Interviewer: Our nanobody covers a mostly helical surface, with one short stretch of loop, on a tetratricopeptide repeat protein from Streptomyces decoyicus.

Target: MAASSLDNGSTLSSRHQLGRFLAVAGHAEEALRELRDVISEQEQLHGPDHPRTFDTCYDHACVTGVVCHPRQSRPLLLALERDCRRVLGDEHAQTVRVRERLAAGERPWNASGDE

Starting nanobody: QVQLVESGGGLVQAGDSLRLSCAASGRTFSIWTMAWFRQAPGKEREFVAAISWLSGITYYADSVRGRFTISKDNAKNTVNLRMNSLKSEDTAIYYCAASAGYLSSSAGSRDYYDYWGQGTQVTVSS

Co-folded model of the target and the binder:
Amino acid sequence: MAASSLDNGSTLSSRHQLGRFLAVAGHAEEALRELRDVISEQEQLHGPDHPRTFDTCYDHACVTGVVCHPRQSRPLLLALERDCRRVLGDEHAQTVRVRERLAAGERPWNASGDE
Amino acid sequence: QVQLVESGGGLVQAGDSLRLSCAASGRTFSIWTMAWFRQAPGKEREFVAAISWLSGITYYADSVRGRFTISKDNAKNTVNLRMNSLKSEDTAIYYCAASAGYLSSSAGSRDYYDYWGQGTQVTVSS
Repeated sequence: MAASSLDNGSTLSSRHQLGRFLAVAGHAEEALRELRDVISEQEQLHGPDHPRTFDTCYDHACVTGVVCHPRQSRPLLLALERDCRRVLGDEHAQTVRVRERLAAGERPWNASGDE
Repeated sequence: QVQLVESGGGLVQAGDSLRLSCAASGRTFSIWTMAWFRQAPGKEREFVAAISWLSGITYYADSVRGRFTISKDNAKNTVNLRMNSLKSEDTAIYYCAASAGYLSSSAGSRDYYDYWGQGTQVTVSS
């Protein structure tokens, strides 16, 4: 991934997808590292309250639950739901997604789509 | 769990500088946002500054912007508050706070933070 004159938003979208593919492939710790790096750059690029930042945070939180334990993902998901609700609204797809993940508890998650 | 211990408080004169430090221990791997709050006698705990543990992006309360600087050292698991041009209005107990949540515009709210230190007294005499 180059820090060239290319559109950083497009490059970050590709790196986010790489993080998802690493998680699906069972490389969960590599996935967490990549997703964390993308979040850091998204915070700098367009801020913590941007829908794309929320999207990456969601994936990072879910992979954290797979690698560590659902108990460790819960604080991340709770904070994310609150922020999504405040910024995007109660009925927004991203808000609903996080709420549904919280309600699923220890039910398995996967990067292709929630169960 | 996470434990936070503040240090560096004391009695100073108006116009002086002071540096507060907060050491985090325990399960610090789960911390994503750190902040300073303060509480003057008879008042509610108010936001001072916050920093993203990932990016280092900072937020400040209007009353301290330009005078205070929050910084972090991820290797030492510490967050610092350098306070310049202190005023009598800055007299308060200063609390370190940490959250498992990602940085957000909610970082100014007490309810955003999961872990709190015991506080360190800063007294600014005129």

How do they meet?

Designer: All three binding loops, CDR1 to CDR3, reach that surface. Every structure and outcome here is computed, not measured. Numbering is sequential along each chain, not an antibody scheme. Each design is compared with the parent, the best so far.

Interviewer: What does I57D do in CDR2?

Designer: Predicted affinity decreases sharply. The isoleucine rests against target E43 and Q44, whereas the variant has no reliable bound structure. Aspartate probably repels E43.

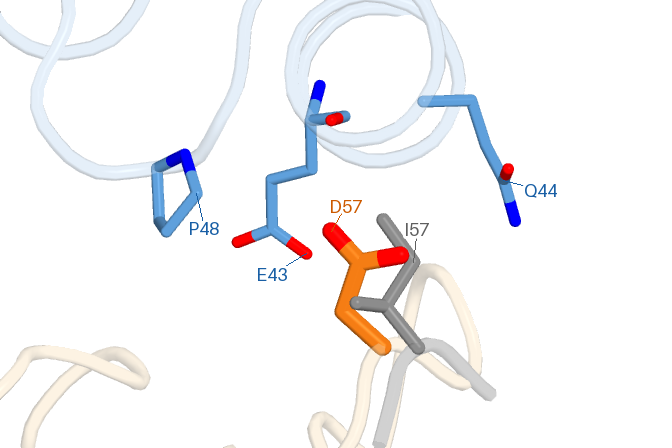
I57D beside target E43 and Q44, with the old side chain gray, the new one orange and target residues blue. Here and below, any dashes link polar atoms that lie close in one sampled model; the text follows the consensus of the predictions, so the two can differ.

Interviewer: And S104D in CDR3?

Designer: It is predicted to be strongly deleterious. The serine hydrogen-bonds to target D83. With aspartate, no convincing complex forms, plausibly because two acids would meet.

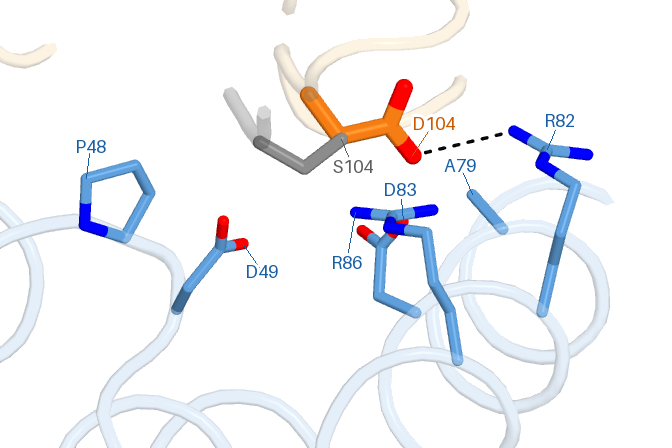
S104D near target D49, D83 and R86.

Interviewer: What about W32D/S104L?

Designer: The modelled interaction gets much weaker, and the binder's placement becomes uncertain. The edits remove a CDR1 ring lying against target R36, H60 and L76, plus the hydroxyl that bonds to D83. Either loss could be responsible.

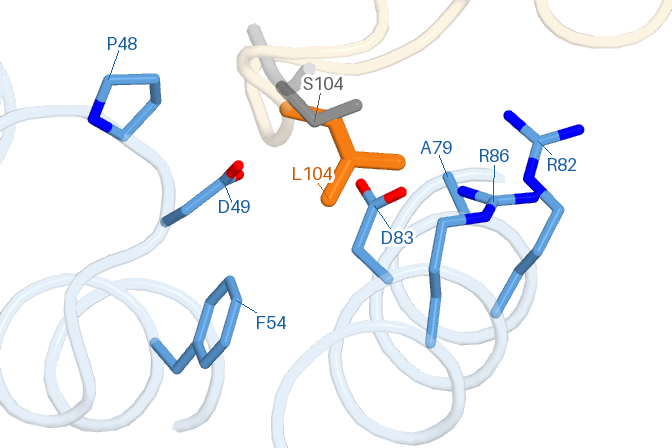
S104L overlaid on the parent's pose, near target D49 and D83.

Interviewer: How does Y112W fare in CDR3?

Designer: It is predicted to be neutral, so the parent stays. Either ring leans on target R82, suggesting that extra bulk adds little.

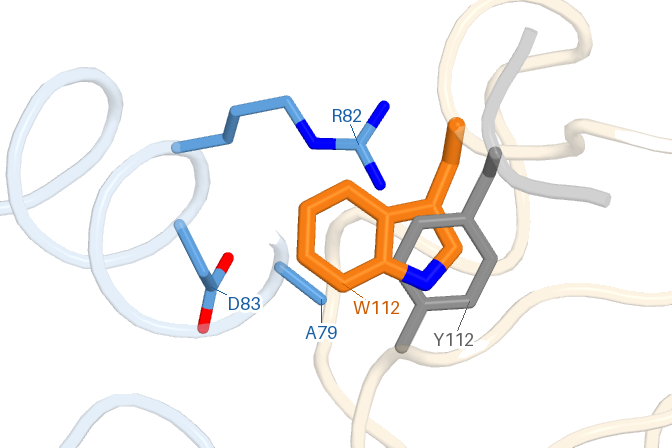
Y112W beside target R82.

Interviewer: And S106P, in the same loop?

Designer: It is predicted to diminish binding greatly, leaving no dependable pose. The serine hydrogen-bonds to target D83 and R86. Proline lacks its hydroxyl and may also distort the loop.

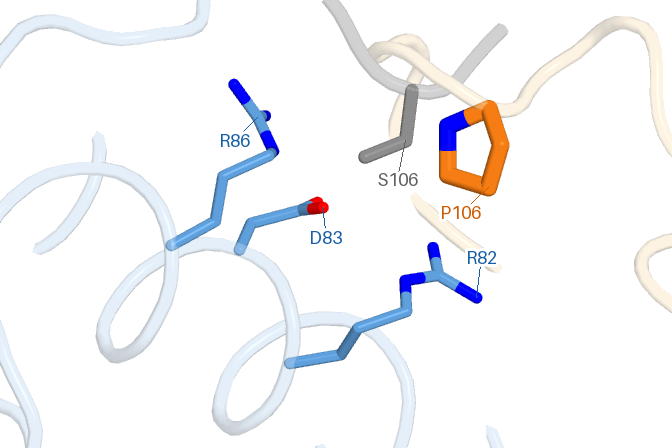
S106P beside target D83 and R86.

Interviewer: What happens with G101I?

Designer: Predicted affinity increases substantially, making this the new parent. In CDR3, glycine only grazes target A79, while isoleucine packs against it. Neighbouring binder Y102 gains packing on target H60 and A61, though binder W32 and L54 lose some contacts. The branched side chain may fill a gap and steady the loop.

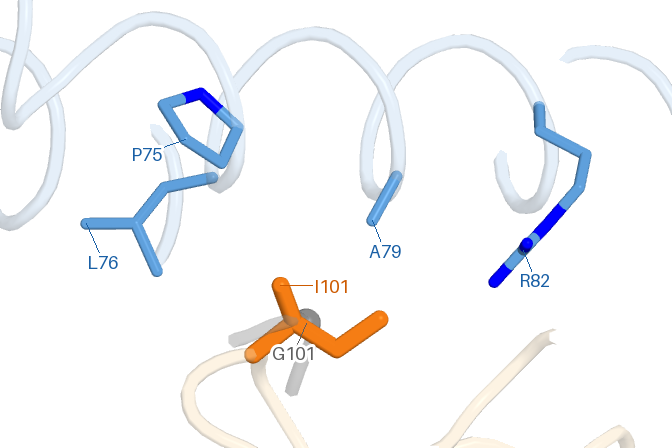
G101I near target L76 and A79.

Interviewer: What about I57D/Y102D?

Designer: It is a far poorer predicted binder, with no trustworthy pose. Binder Y102 nestles among target I39, C57, H60, A61 and L76, hydrogen-bonding to H60 and the backbone of C57 and A61. Aspartate seems ill suited to that largely nonpolar pocket, but I57D alone could explain the drop.

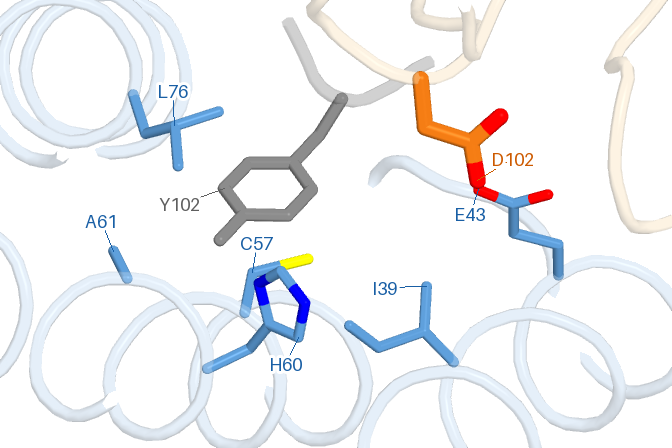
Y102D overlaid on the parent's pose, among target C57, H60 and A61.

Interviewer: And I57V?

Designer: It is predicted to boost binding and is carried forward. Valine touches target E43 and Q44 just as isoleucine does, so the contacts don't explain the gain.

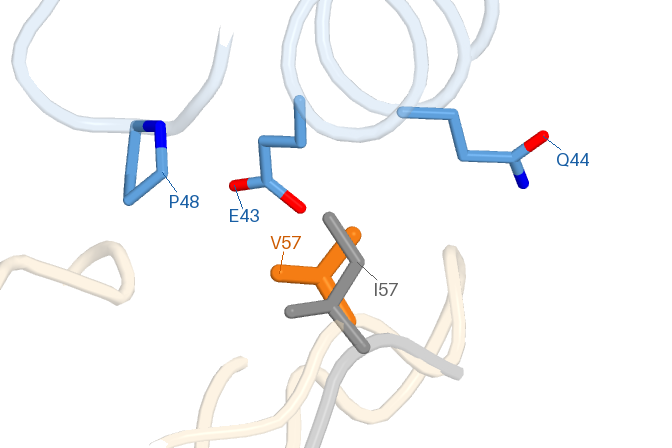
I57V beside target E43 and Q44.

Interviewer: What does L54N/S55N do in CDR2?

Designer: Predicted affinity decreases steeply. Binder L54 lies against target R36 and S40, while binder S55 hydrogen-bonds to target E43 and, through its backbone, Q44. The variant cannot be placed reliably. Lost nonpolar packing or crowding could be the cause.

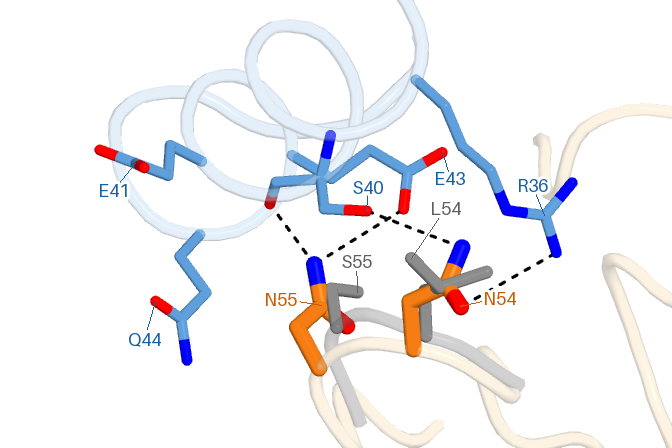
L54N/S55N near target R36, S40, E43 and Q44.

Interviewer: How about S105N in CDR3?

Designer: The modelled interaction is essentially unchanged, and the parent stays. Serine hydrogen-bonds to target D49 and R86, which asparagine hardly reaches, so those bonds appear dispensable.

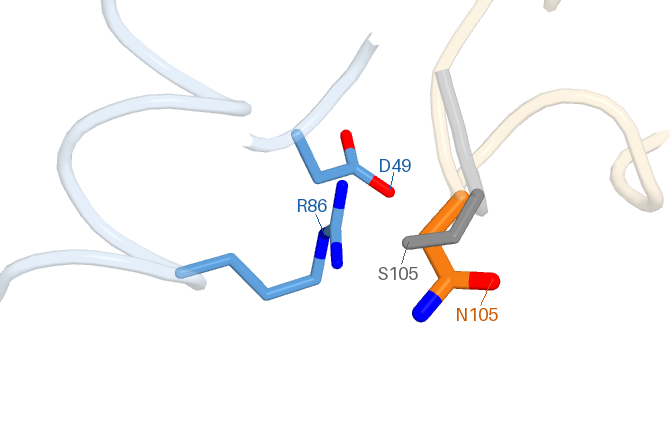
S105N beside target D49 and R86.

Interviewer: And F29L in CDR1?

Designer: Predicted affinity holds about level, so the edit is not kept. Glancing contact with target R36 becomes a backbone hydrogen bond, and binder Y112 gains a bond to target D83. Binder I101 loses packing on target L76, perhaps offsetting both.

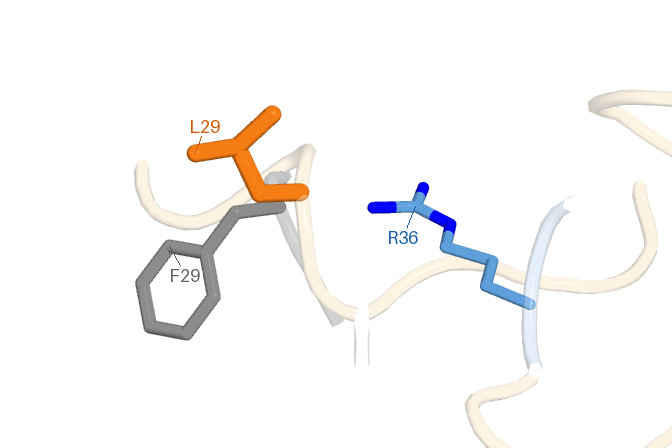
F29L beside target R36.

Interviewer: What comes of S104A?

Designer: The modelled interaction gets far weaker, with no well-defined complex. Alanine removes only the hydroxyl, which suggests that serine's hydrogen bond to target D83 matters.

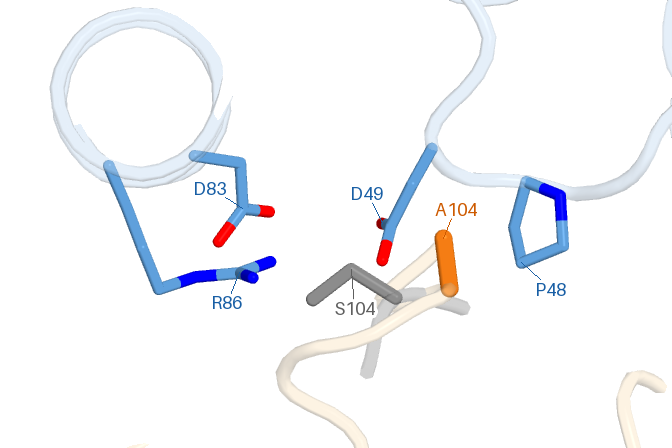
S104A overlaid on the parent's pose, near target D83.

Interviewer: And I101G/Y112L?

Designer: This design is a poorer predicted binder. Glycine gives up packing on target L76 and A79, while binder position 112 only skims target R82 either way. Given the earlier G101I result, the reversal is the likelier cause.

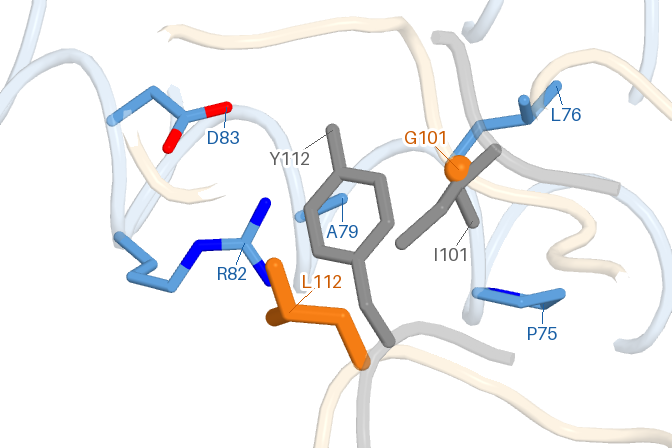
I101G/Y112L near target L76, A79 and R82.

Interviewer: What about S104N?

Designer: It is predicted to diminish binding severely. Asparagine keeps the hydrogen bond to target D83 and adds packing there, so the contacts don't account for it. Perhaps the site needs serine's small size as well as its polarity.

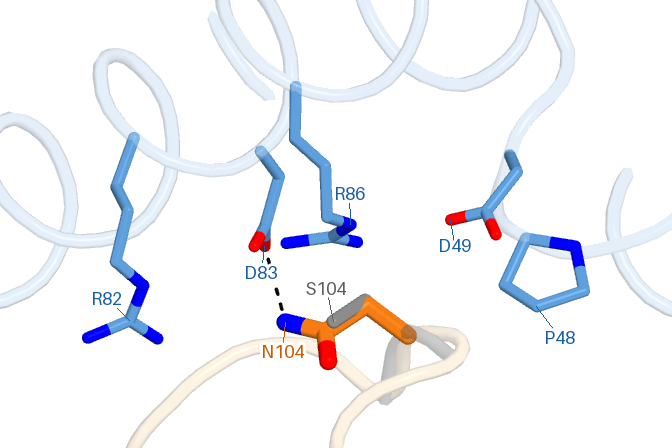
S104N near target D49, D83 and R86.

Interviewer: How does A100E/Y102W fare in CDR3?

Designer: The pair is predicted to be beneficial and joins the parent. Tryptophan gives up tyrosine's bonds to the target backbone but keeps the one to H60, and extends the packing from target C57, H60 and L76 to I39, A61 and L80. Binder position 100 merely brushes target L76 before and after. A better-filled pocket is the likely reason, though neither edit appears alone.

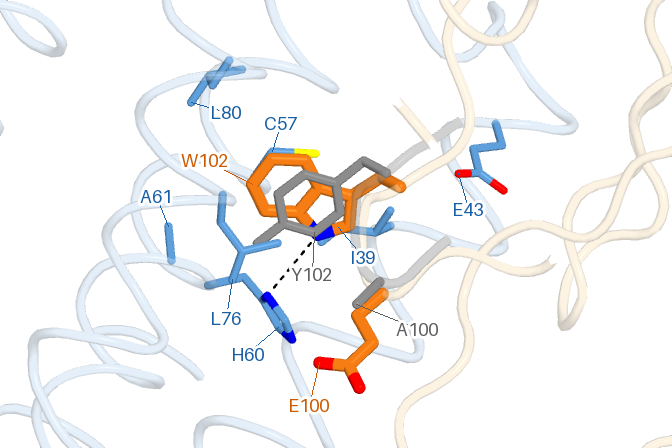
A100E/Y102W near target I39, H60, L76 and L80.

Interviewer: And S52R/L103F?

Designer: Predicted affinity decreases. In CDR2, arginine replaces serine's hydrogen bond to target E43 with a salt bridge, while CDR3 position 103 stays marginal. Binder V57, Y59 and I101 lose packing on target Q44, P48 and A79 respectively, so the added bulk may shift the interface.

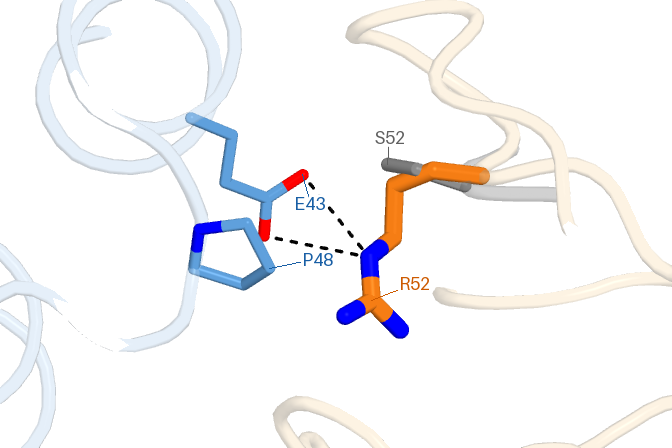
S52R beside target E43 and P48.

Interviewer: What does I101L do?

Designer: The modelled interaction gets weaker. Leucine reaches target P75 and L76 as well as A79, but binder S106 loses its bond to target R86, and binder L54 its packing on target S40. Isoleucine's shape may seat the binder better.

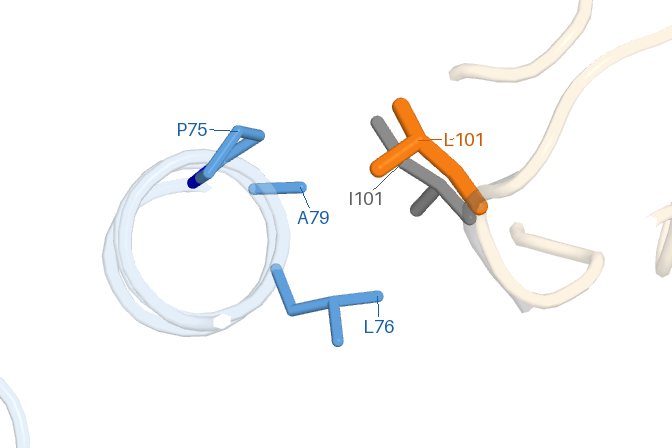
I101L beside target P75, L76 and A79.

Interviewer: And S52G/Y59E in CDR2?

Designer: This is a much poorer predicted binder. Glycine loses the hydrogen bond to target E43, and glutamate scarcely meets target P48, where tyrosine's ring rests. Contacts with target R36 and Q44 also drop away. Extra negative charge near target acids may contribute, but the two effects cannot be separated.

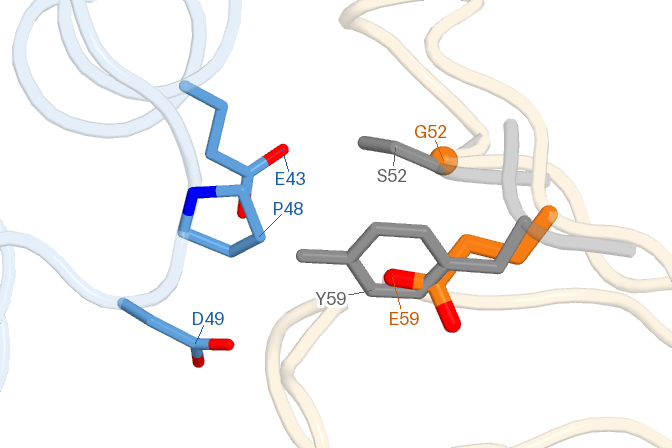
S52G/Y59E near target E43, P48 and D49.

Interviewer: Which design comes out best overall?

Designer: The one carrying I57V/A100E/G101I/Y102W, a far better predicted binder than the start, with a confidently modelled interface.

Final nanobody: QVQLVESGGGLVQAGDSLRLSCAASGRTFSIWTMAWFRQAPGKEREFVAAISWLSGVTYYADSVRGRFTISKDNAKNTVNLRMNSLKSEDTAIYYCAASEIWLSSSAGSRDYYDYWGQGTQVTVSS

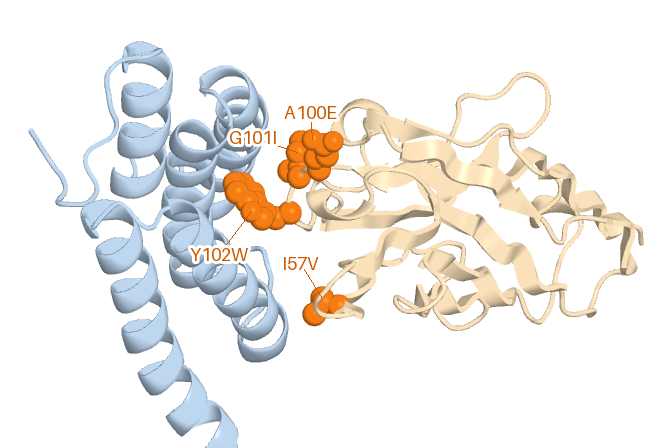
The final complex, with the target pale blue, the binder pale orange and the side chains of I57V/A100E/G101I/Y102W as orange spheres.

Interviewer: So what does this target want from a binder?

Designer: The predictions favor a nonpolar centre flanked by small hydrogen-bonding residues. At the centre, binder position 102 suits a large aromatic in the pocket around target H60 and L76, with binder W32 alongside and isoleucine at 101 against target A79.

On one flank, they favor binder serines at 104 and 106 facing target D83, and no replacement tried at 104 is tolerated. On the other, valine is preferred at binder 57, beside target E43 and Q44. Binder S52, L54, S55 and Y59 look worth keeping, though that evidence comes only from paired edits. Binder positions 29, 105 and 112 allow some change.

The predictions argue against acids facing target E43 or D83, proline at binder 106, and extra bulk that gains local contacts at the expense of others.